Biochemist: The target is the twitching motility protein PilT from Cyanophyceae: MRIDEALVGVSRLFLDTAPVIYQVERIPHFMDVIDPIFDRLDRDITSVISPVTLAECLGAAIRLNLVTLEQTYLNLLDRKDVIFVETTLAIARETARIRFKYNFLQLADALQVATALQSGCEAFLTNNAQLKQVKELRMLVVKEMQV

The starting design is a 74-residue minibinder: DMPFSTDALREALRSGDPARLDRARREIMRADVVDNVSWSDALRVIFGVFREVLGPQAKSDEDLYQMIRDFFAA

Where do they meet?

Structural biologist: The binder's second, third and fourth helices cover a largely helical site. PilT offers nonpolar surface at Ile21, Ile27 and Phe30, and again at Leu64, Leu66 and Leu69, alongside the charged Glu25 and Arg63. All structures and outcomes here are computed predictions, judged at the interface, rather than measurements.

Biochemist: The starting design is our template until something beats it. What about threonine in place of Val33, isoleucine in place of Asn36 and methionine in place of Tyr65?

Structural biologist: That step is expected to hurt. Val33 rests on PilT's His29 and Phe30, Asn36 has no steady partner, and Tyr65 hydrogen-bonds to PilT's Glu25 while touching Leu66 and Leu69. The variant cannot be placed reliably, and no single mutation can be blamed.

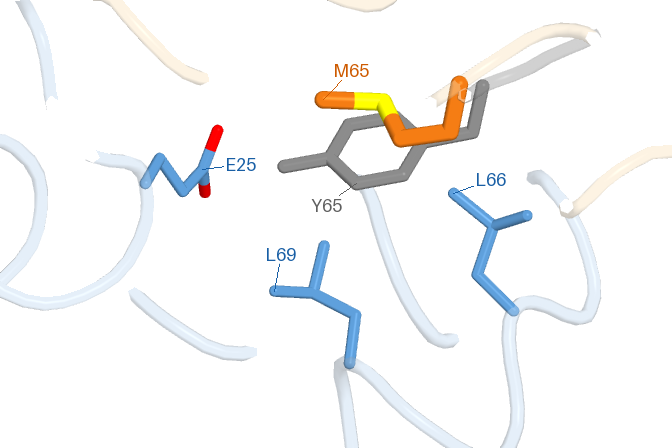
Methionine (orange, new) in place of Tyr65 (gray, old), with PilT's Glu25, Leu66 and Leu69 in blue. Dashes in these pictures mark polar contacts in a single prediction; only those that persist from model to model count as bonds in the text.

Biochemist: And isoleucine in place of Arg44?

Structural biologist: It is expected to help greatly, and becomes the template. Arginine lies against PilT's Arg63, whereas isoleucine also reaches Ala60 and Leu64. It probably relieves repulsion between positive charges while adding nonpolar packing.

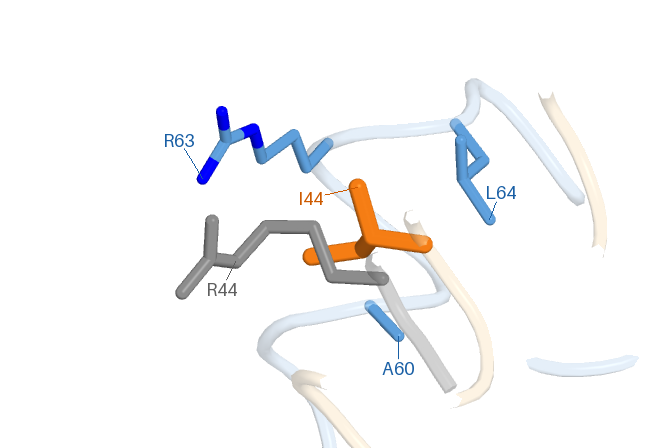
Isoleucine in place of Arg44, with PilT's Ala60, Arg63 and Leu64.

Biochemist: How about histidine in place of Met29, tyrosine in place of Trp39 and aspartate in place of Ser40?

Structural biologist: Together they are expected to hurt badly. The tyrosine gains a hydrogen bond to PilT's Glu25, and the aspartate one to its Ala60 backbone. But binder position 29 loses its backbone hydrogen bond to PilT's His29, and the binder's Ile44 leaves Ala60. The new bonds may not repay those losses and the cost of partly burying a charge.

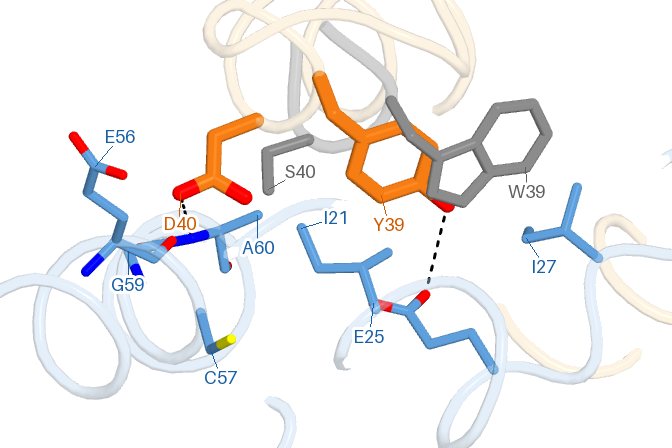
Tyrosine in place of Trp39 and aspartate in place of Ser40, with PilT's Ile21, Glu25, Ile27, Gly59 and Ala60.

Biochemist: What does aspartate in place of Glu62 do?

Structural biologist: Little change is expected, so the template stays. The shorter acid keeps the hydrogen bonds to PilT's backbone at Val67 and Thr68, trading contact with Leu66 for another bond to Thr68.

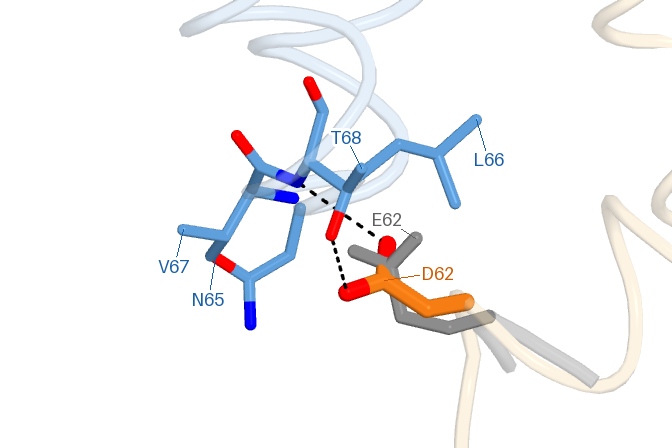
Aspartate in place of Glu62, with PilT's Leu66, Val67 and Thr68.

Biochemist: And glycine in place of Asn36?

Structural biologist: That is expected to be about neutral, and is not kept. This loop position, previously without a steady partner, gains a backbone hydrogen bond to PilT's Tyr22, while the binder's Asp35 loses PilT's Lys143. The two may cancel.

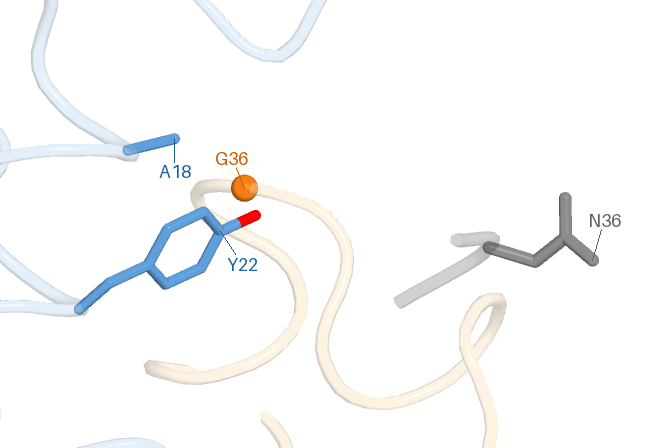
Glycine in place of Asn36, with PilT's Ala18 and Tyr22 and the old binder laid onto the new pose.

Biochemist: What about arginine in place of Tyr65?

Structural biologist: This mutation is expected to hurt severely. Arginine forms a salt bridge with PilT's Glu25 and keeps Leu69, but loses Leu66. The binder's Trp39 and Glu62 shed contacts too. Pairing charges apparently cannot replace a ring lying against both leucines.

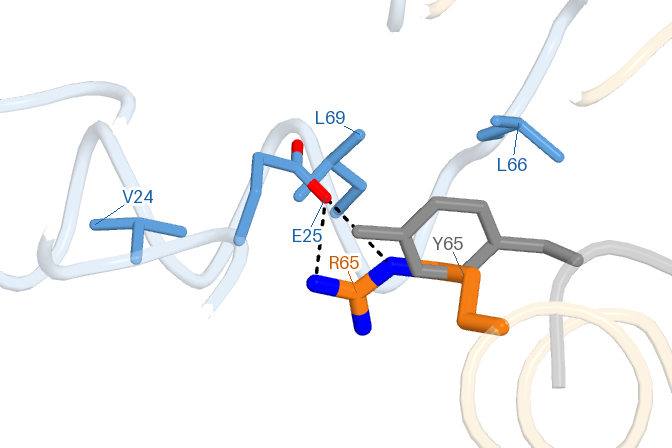
Arginine in place of Tyr65, with PilT's Glu25, Leu66 and Leu69.

Biochemist: Proline in place of Phe72?

Structural biologist: It is expected to make little difference, and the template stands. Either residue touches PilT's Pro28. Proline often disrupts helices, but perhaps costs little so near the chain's end.

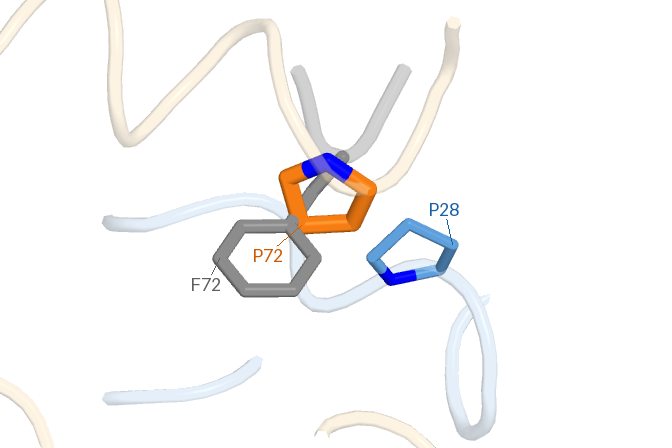
Proline in place of Phe72, with PilT's Pro28.

Biochemist: How does glycine in place of Tyr65 fare?

Structural biologist: It is expected to hurt a great deal, and no trustworthy arrangement of the complex emerges. Glycine has no side chain to offer PilT's Glu25 or the leucines, and may also loosen the binder's helix.

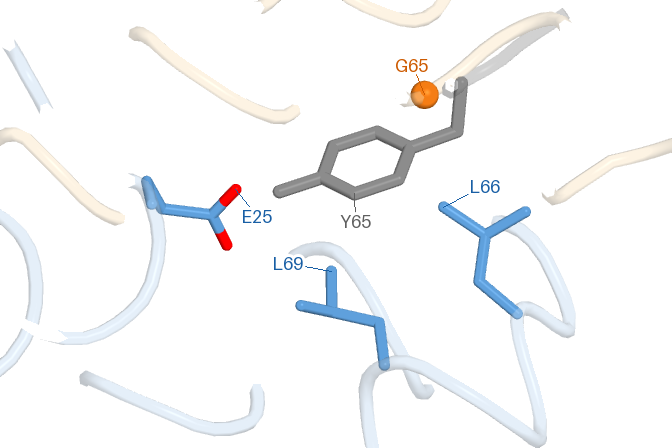
Glycine in place of Tyr65, with PilT's Glu25, Leu66 and Leu69.

Biochemist: And tyrosine in place of Leu43?

Structural biologist: This step is expected to hurt badly. Leucine sits against PilT's Ala60, while tyrosine only grazes Glu25, and the binder's Tyr65 loses its hydrogen bond to that glutamate. The bulkier, more polar ring seems to disturb its neighbors.

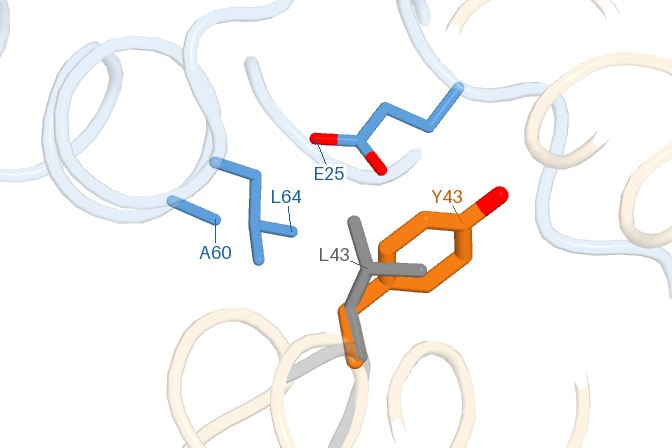
Tyrosine in place of Leu43, with PilT's Glu25, Ala60 and Leu64.

Biochemist: What happens with aspartate in place of Tyr65?

Structural biologist: That is expected to hurt greatly. The binder's placement becomes uncertain, so I can only infer that a short acid would repel PilT's Glu25 and cover Leu66 and Leu69 poorly.

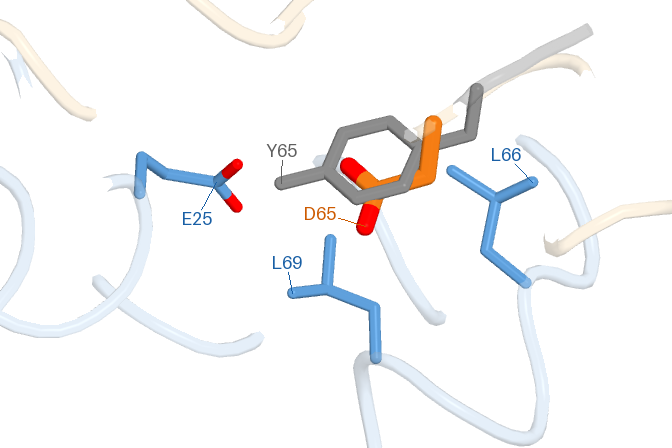
Aspartate in place of Tyr65, with PilT's Glu25, Leu66 and Leu69.

Biochemist: Take arginine in place of Met29, threonine in place of Ser40 and tryptophan in place of Phe47.

Structural biologist: The combination is expected to hurt. Threonine settles against PilT's Ala60 and tryptophan retains its Leu64 and Leu66, but the binder's Ile44 loses both Ala60 and Leu64. Arginine touches PilT's His29 without the former backbone hydrogen bond. Larger neighbors may displace Ile44, though no mutation is isolated.

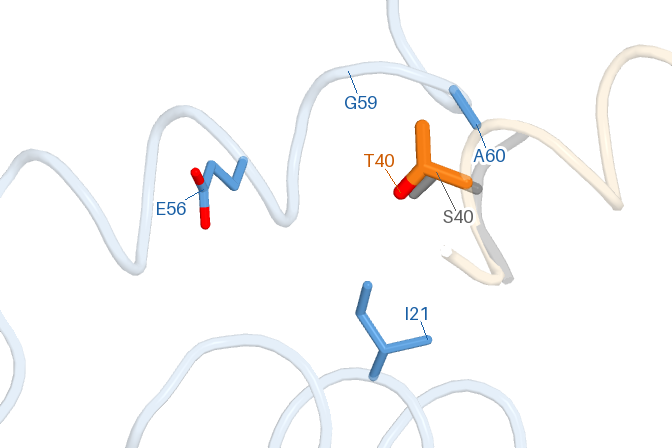
Threonine in place of Ser40, with PilT's Ile21, Glu56, Gly59 and Ala60.

Biochemist: Isoleucine in place of Glu62?

Structural biologist: It is expected to hurt. Isoleucine merely brushes PilT's Leu66 and Thr68, and its side chain cannot hydrogen-bond to the backbone at Val67 and Thr68. Those bonds probably explain why either acid suits this position.

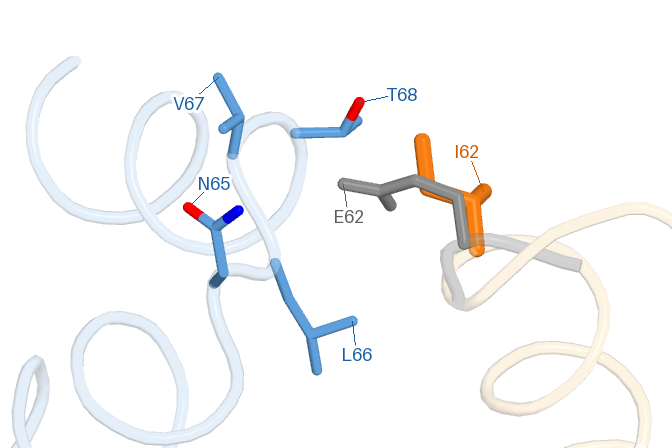
Isoleucine in place of Glu62, with PilT's Leu66, Val67 and Thr68.

Biochemist: What of tyrosine in place of Ala31, phenylalanine in place of Leu43 and tryptophan in place of Phe47?

Structural biologist: They are expected to hurt severely. The tyrosine finds no lasting partner, while the other rings lie against PilT's Ala60, Leu64 and Leu66. Meanwhile the binder's Val34, Asp35 and Glu62 each lose a contact. Added bulk may shift the binder, but the contacts do not identify a culprit.

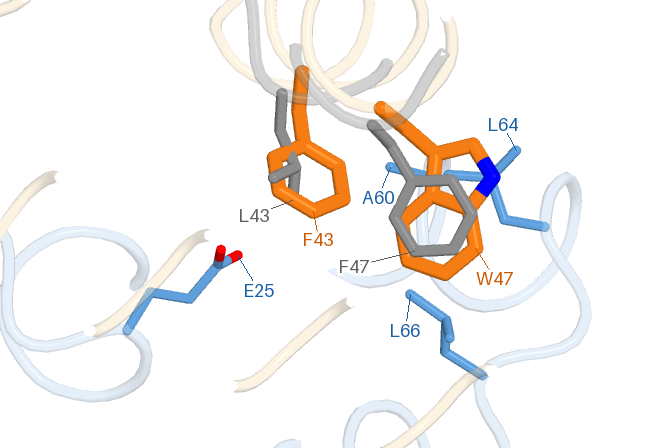
Phenylalanine in place of Leu43 and tryptophan in place of Phe47, with PilT's Glu25, Ala60, Leu64 and Leu66.

Biochemist: And proline in place of Asp61, aspartate in place of Glu62 and leucine in place of Phe72?

Structural biologist: This step is expected to help, and all three enter the template. Asp61 only skims PilT, whereas proline rests on its Asn65. The new aspartate keeps PilT's Leu66 and both backbone bonds, adding a bond to Thr68, while the leucine hardly reaches Pro28. Proline's contact could matter, since the aspartate alone is neutral, but the credit belongs to the set.

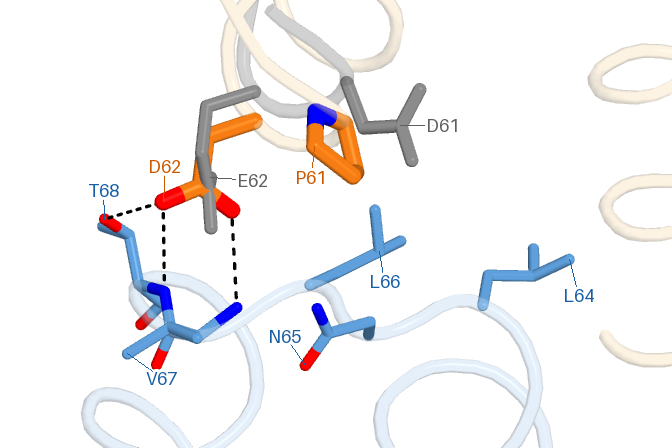
Proline in place of Asp61 and aspartate in place of Glu62, with PilT's Leu64 through Thr68.

Biochemist: How about isoleucine in place of Asp32?

Structural biologist: That is expected to help, and is carried forward. In this template the aspartate has no steady contact, but isoleucine meets PilT's Phe30, plausibly because hydrocarbon suits that ring better than a charge. The binder's Val33 also takes over from Val34 against PilT's His29 and Phe30, and binder Asn36 hydrogen-bonds to PilT's Lys143.

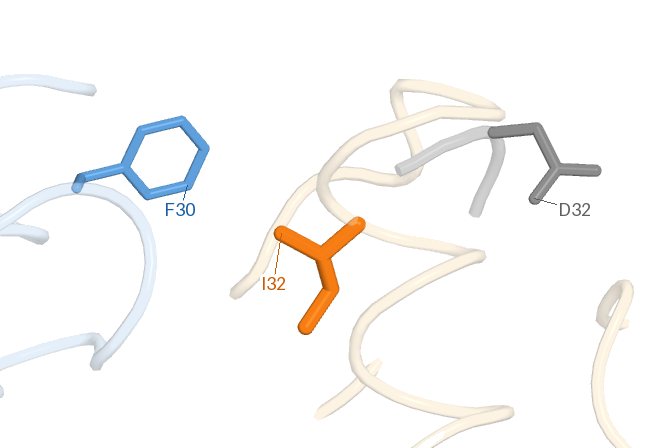
Isoleucine in place of Asp32, with PilT's Phe30 and the old binder laid onto the new pose.

Biochemist: Valine in place of Leu43?

Structural biologist: The mutation is expected to hurt. Leucine now lies against PilT's Leu64, which valine scarcely touches, presumably because it is too short.

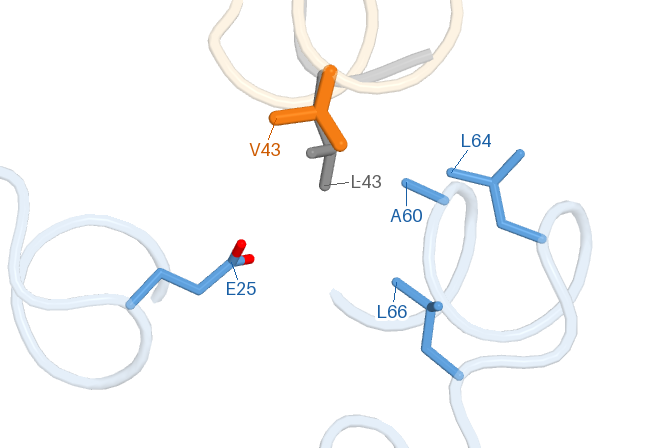
Valine in place of Leu43, with PilT's Glu25, Ala60, Leu64 and Leu66.

Biochemist: Which design comes out best?

Structural biologist: The one carrying Ile32, Ile44, Pro61, Asp62 and Leu72. It is predicted to be far better than the start, with a confidently modelled interface: DMPFSTDALREALRSGDPARLDRARREIMRAIVVDNVSWSDALIVIFGVFREVLGPQAKSPDDLYQMIRDFLAA

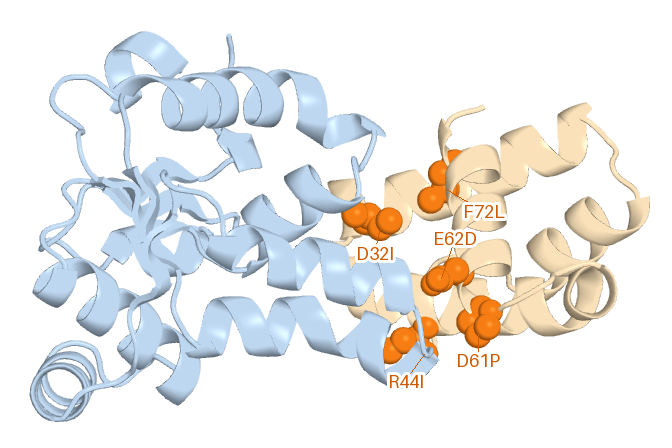
The final complex, with PilT pale blue, the binder pale orange and side chains that differ from the start as orange spheres.

Biochemist: So what does PilT want from a binder?

Structural biologist: The predictions favor nonpolar side chains of fitting size: Ile44 against PilT's Arg63, Ile32 against its Phe30, and Leu43 against its Leu64. They also favor Tyr65, which both covers PilT's leucines and hydrogen-bonds to its Glu25, and an acid at binder position 62 for PilT's backbone at Val67 and Thr68. The binder's Val33, Trp39, Phe47 and Pro61 add packing, though their evidence comes from combined mutations. Binder positions 36 and 72 look tolerant.

On the binder, the predictions disfavor arginine at 44, aspartate at 32, isoleucine at 62, tyrosine or valine at 43, and giving up Tyr65, even for a salt bridge.